Interviewer: What is the target, and how does the starting design sit on it?

Designer: It is a thioredoxin-dependent peroxiredoxin from Gammaproteobacteria, facing an 89-residue minibinder. All structures and outcomes here are computed, with no experiment behind them.

Interviewer: The target sequence is MEKLPEFDVAMTPDTRLSHDQVIGHRSIFYFYPKDSTPGCTREGRDFAAVHGELQRRGVQIYGVSRDSLKSHLNFQQKQELPFPLLSDPDETLCNAFGVIGEKNMYGRKVRGVIRSTFLFEHDGKLLREWRQVKVPGHVDAVIAALDELPDAAA

The binder starts as GLSIKYNEDYGYFIILKDENGNLVVVQIPHIVPYKLIKKFAKKIEKIFEKYKGDKKKLRKELEKYKKEMIKEIKKDYPDDEVDIEVFVQ

Computed backbone of the complex, before any changes:
């Protein structure tokens, strides 16, 4: 993947986001397995803690999972996440980013979202990607990557 | 034997297997307290030992107990989505 895929998906609280609405700003898409789990809660809170810094840099951030919009609203409100969540129950967005995988969990195959993060330039060019993310230290690595990039130019 | 495993993204796994290759895995969400997981594991083990000779009946009884587990969890977590998955091999 070299650029932001085309998409149109449901977004909290009650609207939609299309790929053309993302163009014009640097953007972060982070994909996570499921709302309200400890790992996904920790990752969401880590991004929340740096949201002010992302805003100051003009960087937009979206969390993505296969959960319903209703689930996202509950998760967002309970954890006080200050950024929107994208609902992808049909896996259209997940498949465009190639983040669906299988894990062998105790003798059964579990299919789901592999924790991943993508950073895009204002024109939709892919700048960085993280796949098979481990939550500890991850958000710090994303901020460090932003520090290594030149300022967004017109 | 009975084992209980935990994954921060996928929750608890209650695992029962015997030397004859019978296997049950029940996946339960993270929000469920470990005390309740232990209670469920004891009942699931009883169901496994009673019905493992008949996989159709084993699956049926575990699906029945799944409904009871969801009901009990929702007493304390009424607003949460509770998804319990039962695998029988």
């Amino acid at each position: 993947m070299e650029k932001l895929p085309e998409f149109d998906v449901a977004m909290t609280p009650d609207t939609r986001l299309s790929h053309d609405q993302v163009i014009g700003h640097r953007s972060i898409f982070y994909f996570y397995p499921k709302d309200s789990t400890p790992g996904c809660t920790r990752e969401g809170r880590d991004f929340a803690a740096v949201h002010g810094e992302l805003q100051r840099r003009g960087v937009q951030i979206y969390g993505v999972s296969r959960d319903s919009l209703k689930s996202h609203l509950n998760f967002q409100q309970k954890q006080e996440l200050p950024f929107p969540l994208l609902s992808d129950p049909d896996e259209t967005l997940c498949n465009a980013f190639g983040v669906i995988g299988e894990k062998n969990m105790y003798g059964r195959k579990v299919r789901g979202v592999i924790r991943s993060t993508f950073l895009f330039e204002h024109d939709g060019k892919l700048l960085r990607e993280w796949r098979q993310v481990k939550v500890p230290g991850h958000v710090d690595a994303v901020i460090a990557a932003l520090d290594e990039l030149p300022d967004a130019a017109a | 034997g009975l084992s209980i495993k935990y994954n921060e993204d996928y929750g608890y796994f209650i695992i029962l297997k015997d030397e004859n290759g019978n296997l049950v895995v029940v996946q339960i969400p993270h929000i469920v307290p470990y005390k309740l997981i232990k209670k469920f594991a004891k009942k699931i083990e009883k169901i496994f030992e009673k019905y493992k000779g008949d996989k159709k009946k084993l699956r049926k009884e575990l699906e029945k107990y799944k409904k009871e587990m969801i009901k009990e969890i929702k007493k304390d977590y009424p607003d949460d989505e509770v998804d319990i998955e039962v695998f029988v091999q």

Designer: The binder's strands lie against target Met105, Tyr106 and Arg108. Its Glu8, Asp9, Asp80 and Glu85 form salt bridges with target Arg42, Arg115, Lys78 and Arg108, respectively.

Interviewer: Is binding better after changing binder Pro29 to Met and Ile31 to Asn?

Designer: Predicted to be better, yes, so this becomes the parent, the best design so far. Neither old residue has a steady contact. Met29, on the third strand, grazes target Lys34 and Thr37, while loop residue Asn31 meets target Pro38. Binder Tyr6 also reaches that proline, perhaps offsetting the loss of His30's contacts and Glu8's salt bridge.

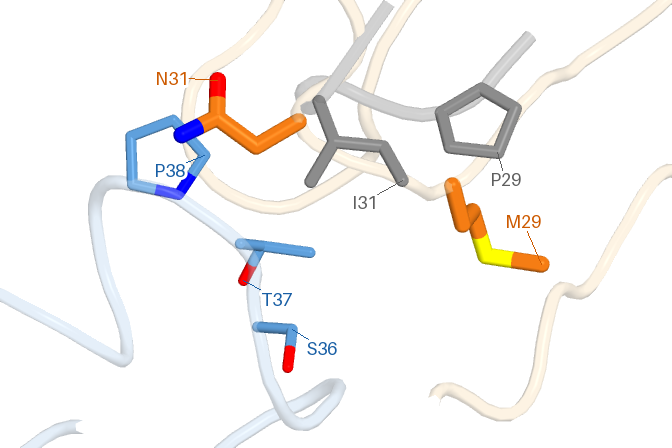
Ile31 to Asn and Pro29 to Met near target Ser36, Thr37 and Pro38, with old side chains gray, new ones orange and target residues blue. These views use one predicted model apiece and draw its polar contacts as dashes; the discussion ignores those that don't recur across predictions.

Interviewer: What happens to affinity with Ile37 to Val, Asp79 to His and Glu85 to Phe?

Designer: Predicted affinity holds about steady, so the parent stays. Helix position 37 makes no lasting contact either way. His79 adds a backbone hydrogen bond to target Asn74, and Phe85 trades the salt bridge with target Arg108 for packing.

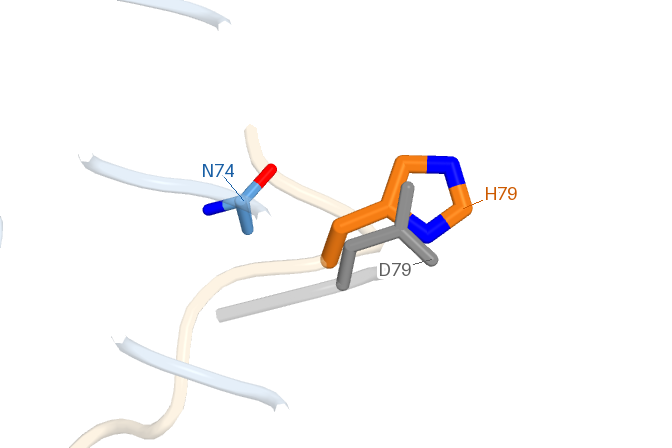
Asp79 to His beside target Asn74.

Interviewer: Could Glu8 to Asp, Asp83 to Ser, Glu85 to Phe and Phe87 to Lys tighten the hold?

Designer: Yes, the modelled hold is tighter, and all four carry forward. Asp8 keeps the backbone hydrogen bond to target Gly39. On the fourth strand, Ser83 touches target Lys34 without the former salt bridge, Phe85 lies against target Arg108, and Lys87 adds a hydrogen bond to target Gly107's backbone. No change can be credited alone.

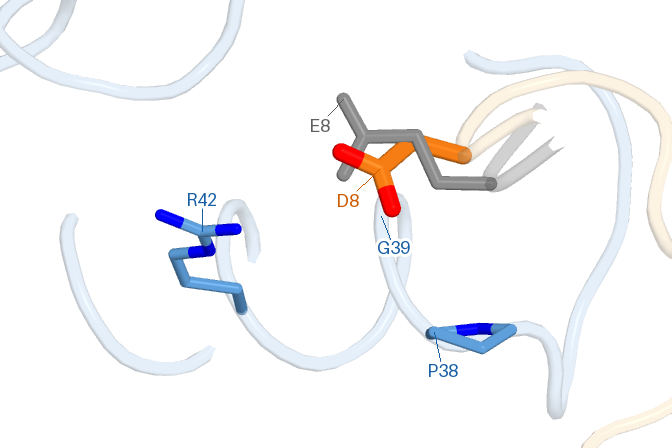
Glu8 to Asp near target Pro38, Gly39 and Arg42.

Interviewer: Do Gln27 to Tyr and Ser83 to Glu leave affinity intact?

Designer: No, predicted affinity drops sharply. Tyr27 rests on target Met105 and Arg108 but loses glutamine's hydrogen bond to the arginine. Glu83 pairs with target Lys34, yet binder Asp80 loses its bridge to target Lys78. The bulky ring may disturb the fit.

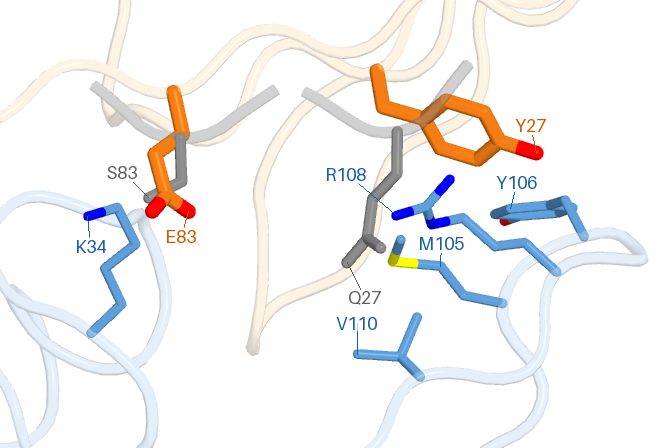
Gln27 to Tyr and Ser83 to Glu, with target Lys34, Met105 and Arg108.

Interviewer: Do you estimate that Phe13 to Met and Phe85 to Met improve, impair or maintain binding?

Designer: They likely impair it badly, and no reliable placement emerges. In the parent, Phe13 covers target Met105, Tyr106 and Val110, while Phe85 meets target Arg108. Flexible methionines may be poor substitutes for flat rings.

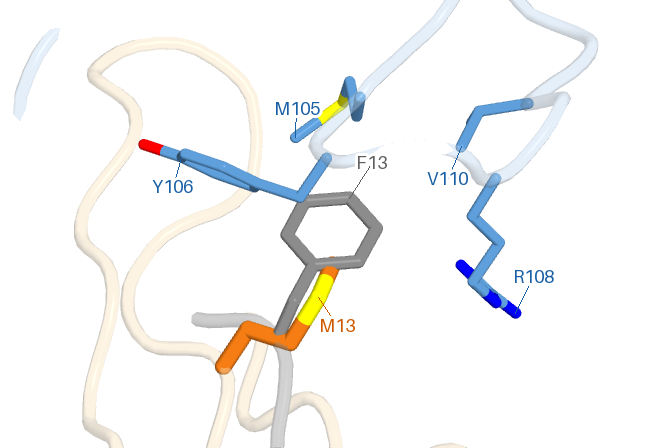
Phe13 to Met near target Met105, Tyr106 and Val110.

Interviewer: Where does a variant with Tyr6 to Glu, Leu23 to Ala, Glu81 to Met and Phe85 to His stand?

Designer: Far behind the parent in predicted binding. Glu6 only brushes target Pro38, where the ring had packed, and Ala23 loses a faint touch on target Tyr106. Met81 removes a like charge near target Asp67 but also the hydrogen bond to target Ser68. His85 hydrogen bonds to target Arg108, apparently without making up the losses.

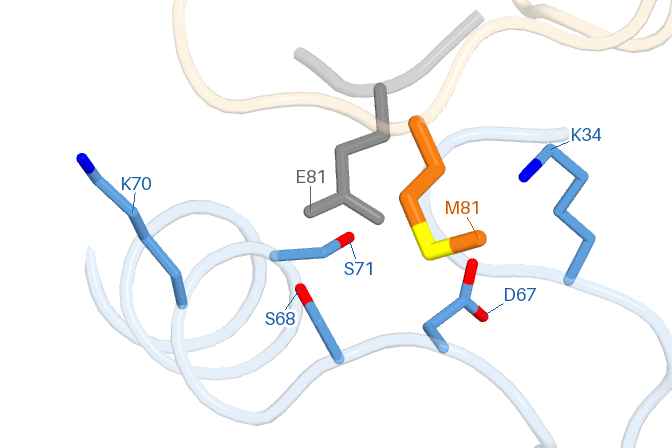
Glu81 to Met near target Lys34, Asp67 and Ser68.

Interviewer: Is binding better after Asp80 to Glu and Glu81 to Ser?

Designer: No, it is predicted to be worse. In this loop, Glu80 keeps the bridge to target Lys78 but drops the hydrogen bond to target Asn74. Ser81 bonds to target Lys34 and Asp67 while leaving target Ser68 and Ser71. Binder Asn31 also loses a backbone pairing with target Ser36, suggesting a wider shift.

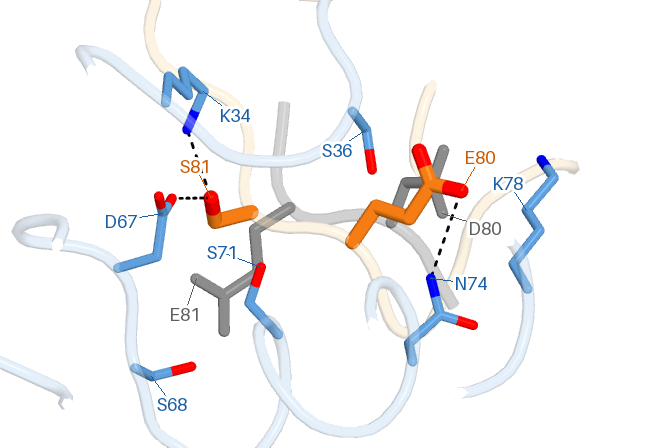
Glu81 to Ser and Asp80 to Glu, with target Lys34, Asp67, Asn74 and Lys78.

Interviewer: What happens to affinity with Tyr10 to Asp, Tyr77 to Trp and Asp79 to His?

Designer: Predicted affinity rises, giving a new parent. Asp10 replaces packing against target Lys103 and Val110 with a salt bridge to that lysine. Trp77 newly skims target Lys78, and His79's backbone bonds to target Asn74. His79 also appeared in a neutral step, so the new charge pair is a plausible, unproven explanation.

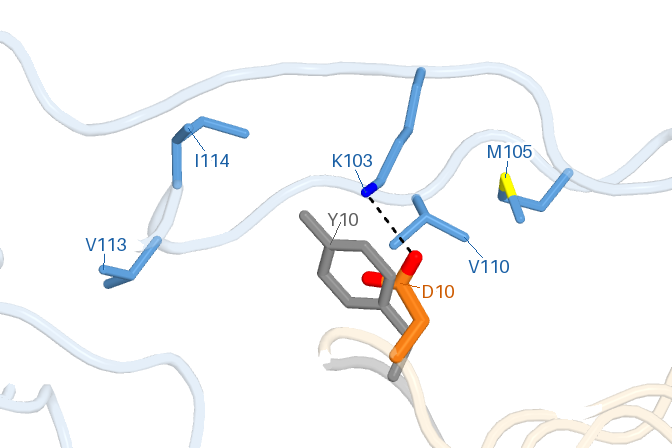
Tyr10 to Asp near target Lys103 and Val110.

Interviewer: Could Asn7 to Met and Phe85 to Tyr give a tighter hold?

Designer: No, a much looser one is predicted, with no dependable pose. The parent's Asn7 only grazes target Met105 and Phe85 lies on target Arg108, which leaves so large a fall unexplained.

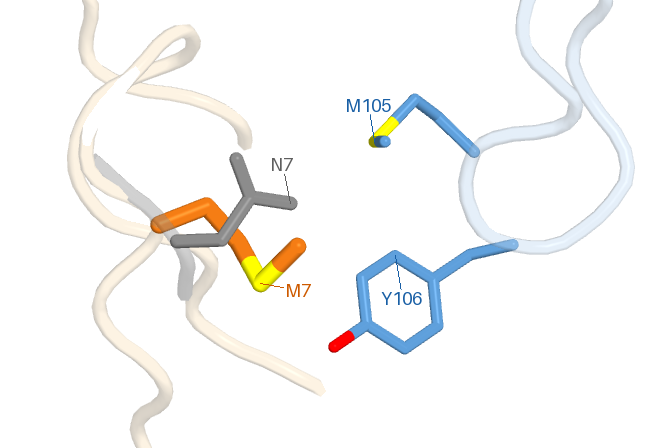
Asn7 to Met beside target Met105 and Tyr106.

Interviewer: Do Leu36 to Lys and Gln89 to Lys leave affinity intact?

Designer: Predicted affinity actually increases, and both are kept. Neither position, in the first helix or at the chain's end, steadily touches the target before or after. Binder Val25 gains target Tyr106 and Asp80 gains target Ser36, while Lys87 loses its hydrogen bond. Any benefit seems indirect.

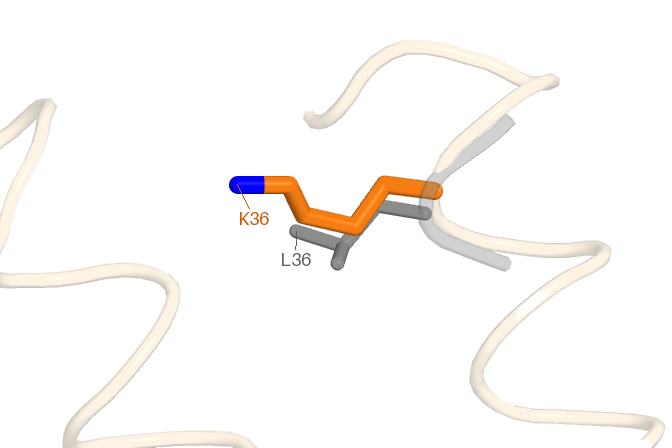
Leu36 to Lys, with no target residue near enough to draw.

Interviewer: What is your estimate for Asn7 to His and Asp9 to Tyr?

Designer: They likely impair binding greatly. His7 gains packing and a hydrogen bond with target Tyr106. Tyr9, however, merely rests against target Arg115 and Lys134, and losing aspartate's salt bridge to that arginine may be costly.

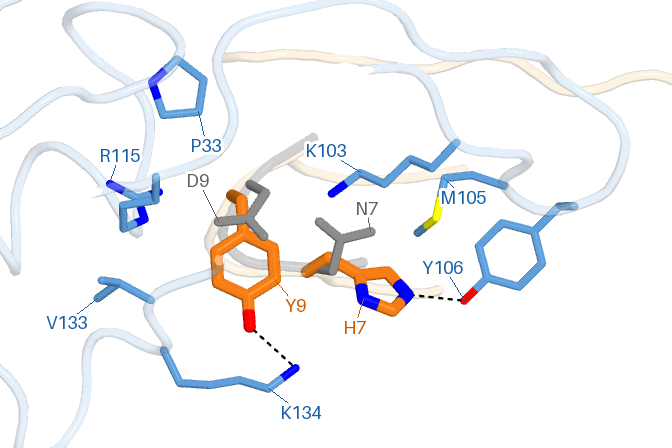
Asp9 to Tyr and Asn7 to His, with target Tyr106, Arg115 and Lys134.

Interviewer: Where do Tyr6 to Ser, Asp9 to Asn, Asp10 to Ser and Glu81 to Val put the design?

Designer: Far behind the parent, by prediction, with its position uncertain. They remove the ring on target Pro38, the charges paired with target Arg115 and Lys103, and the side chain bonding to target Ser68.

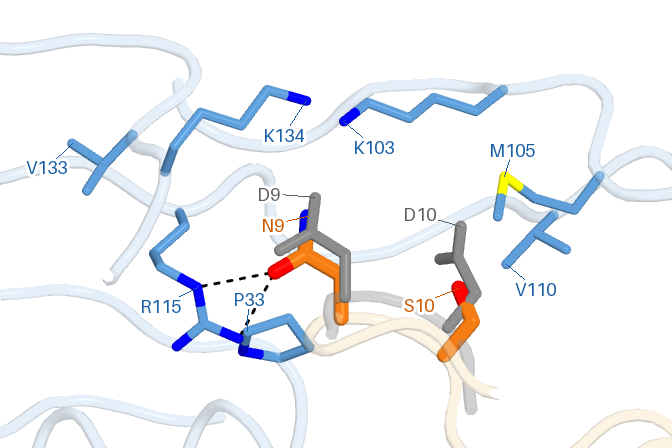
Asp9 to Asn and Asp10 to Ser near target Lys103 and Arg115.

Interviewer: Is binding better after Asp9 to Glu, Asp10 to Ala, Leu23 to Glu and His79 to Tyr?

Designer: No, it is predicted to be much worse. Glu9 leaves target Arg115 and takes over target Lys103 from position 10, where alanine now touches target Met105. Keeping the charge at 9 thus fails to preserve its partner. Glu23 stays marginal, and Tyr79 loses the backbone bond to target Asn74.

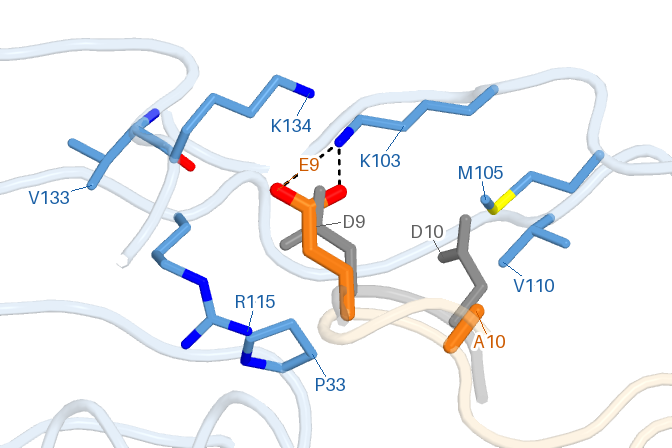
Asp9 to Glu and Asp10 to Ala, with target Lys103, Met105 and Arg115.

Interviewer: What happens to affinity with Asp8 to Glu and His79 to Asp?

Designer: Predicted affinity falls. The longer Glu8 keeps a backbone bond to target Arg115 but leaves target Gly39 for Val135. Asp79 touches target Asn74 without histidine's backbone bond.

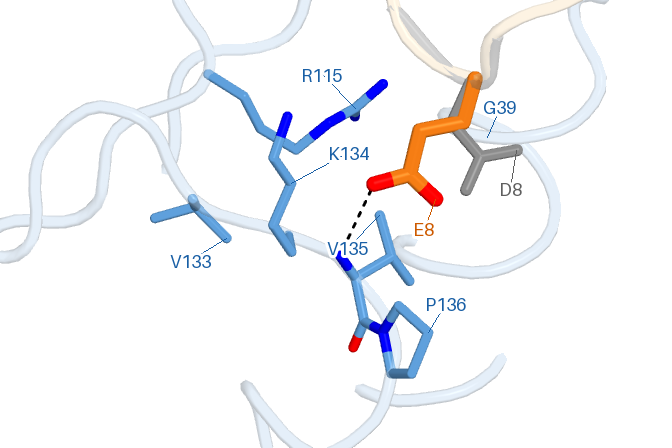
Asp8 to Glu near target Gly39, Arg115 and Val135.

Interviewer: Could Asn7 to Glu and Ile15 to Trp tighten the hold?

Designer: No, the expected hold is far looser, and no convincing complex forms in the model. Tryptophan may crowd target Tyr106, where Ile15 fits, and Glu7 would put a charge near the greasy target Met105.

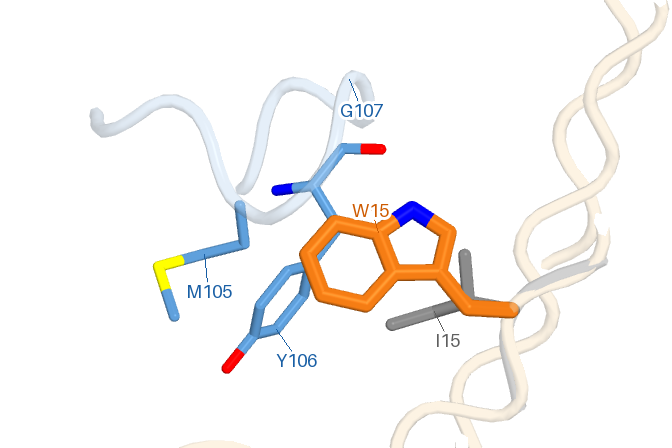
Ile15 to Trp laid onto the parent's pose, near target Met105 and Tyr106.

Interviewer: Do Asp8 to Glu and Lys87 to Phe leave affinity intact?

Designer: No, computed affinity drops steeply. Glu8 again moves toward target Val135, this time losing the bond to target Arg115. Phe87 keeps contact with target Arg108 and adds Gly107, but binder Val25 loses target Tyr106 and Arg108, suggesting the strands sit differently.

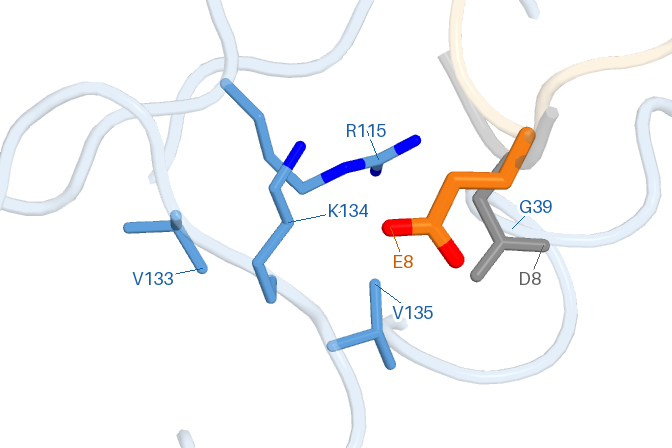
Asp8 to Glu beside target Gly39, Arg115 and Val135.

Interviewer: What is your estimate for Asp9 to Tyr, Leu23 to Arg, Asn31 to Phe and Phe85 to Tyr?

Designer: Binding is likely severely impaired, with no trustworthy pose. Positions 23 and 85 grow beside target Tyr106 and Arg108. Tyr9 cannot form the salt bridge to target Arg115, nor can Phe31 reproduce asparagine's side-chain hydrogen bonds to target Ser36 and Thr41.

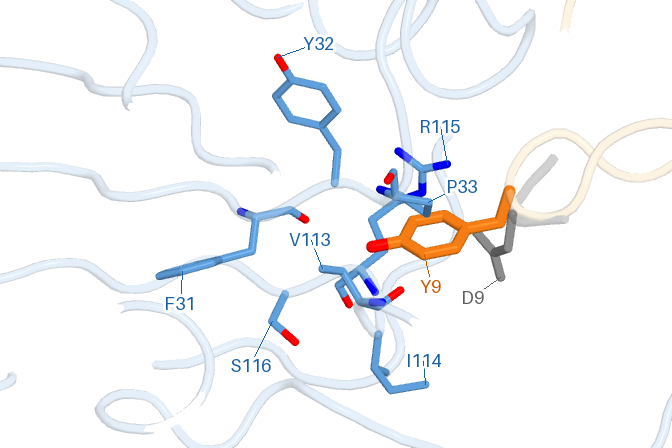
Asp9 to Tyr laid onto the parent's pose, near target Pro33 and Arg115.

Interviewer: Where does Tyr6 to Gly with Phe85 to Glu stand?

Designer: Far behind the parent in predicted binding, with no settled arrangement. Glu85 paired with target Arg108 in earlier designs, so suspicion falls more on Gly6, which removes the ring from target Pro38 and may loosen the first strand.

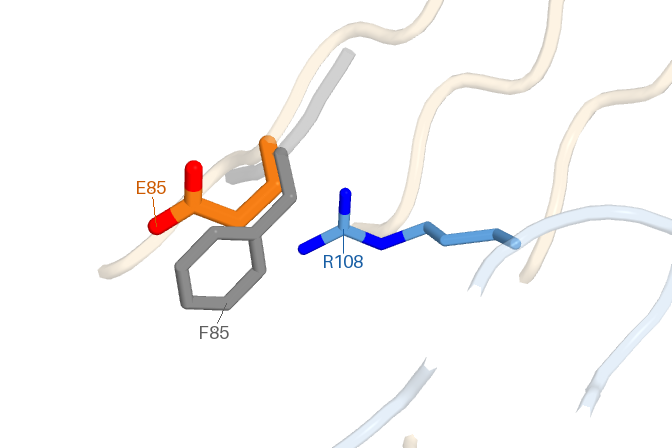
Phe85 to Glu beside target Arg108.

Interviewer: Which design is best overall?

Designer: The parent from step ten, predicted to bind far better than the start, with a confidently modelled interface. Its sequence is GLSIKYNDDDGYFIILKDENGNLVVVQIMHNVPYKKIKKFAKKIEKIFEKYKGDKKKLRKELEKYKKEMIKEIKKDWPHDEVSIFVKVK

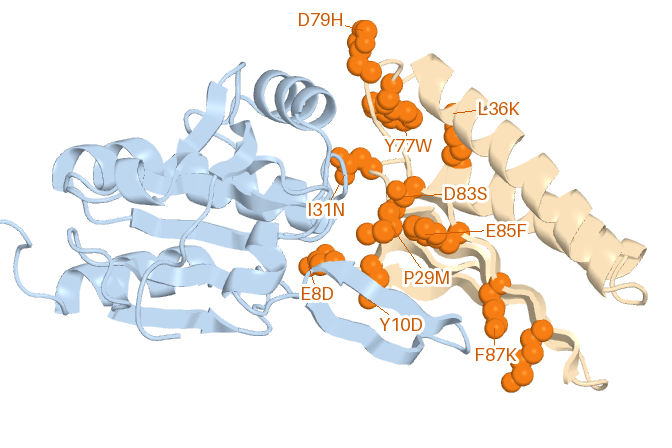
The final complex, with the target pale blue, the binder pale orange and side chains differing from the start as orange spheres.

Interviewer: What does this target want from a binder?

Designer: The predictions favor short acidic residues at binder positions 8 to 10: Asp8 by target Gly39, Asp9 paired with target Arg115, and Asp10 with target Lys103. They favor hydrophobic Phe13, Ile15 and Val25 around target Tyr106, with Gln27 and Phe85 meeting target Arg108. Target Pro38 suits the ring of Tyr6 and the small, polar Asn31, which also bonds to target Ser36 and Thr41. The loop of His79, Asp80 and Glu81 supplies polar partners for target Asn74, Lys78 and Ser68.

Changes always came in groups, so individual blame is uncertain. Still, the predictions argue against stripping the rings from 6 or 13, replacing Asn7 or Asp9, lengthening Asp8, or adding bulk at 15, 27 or 31.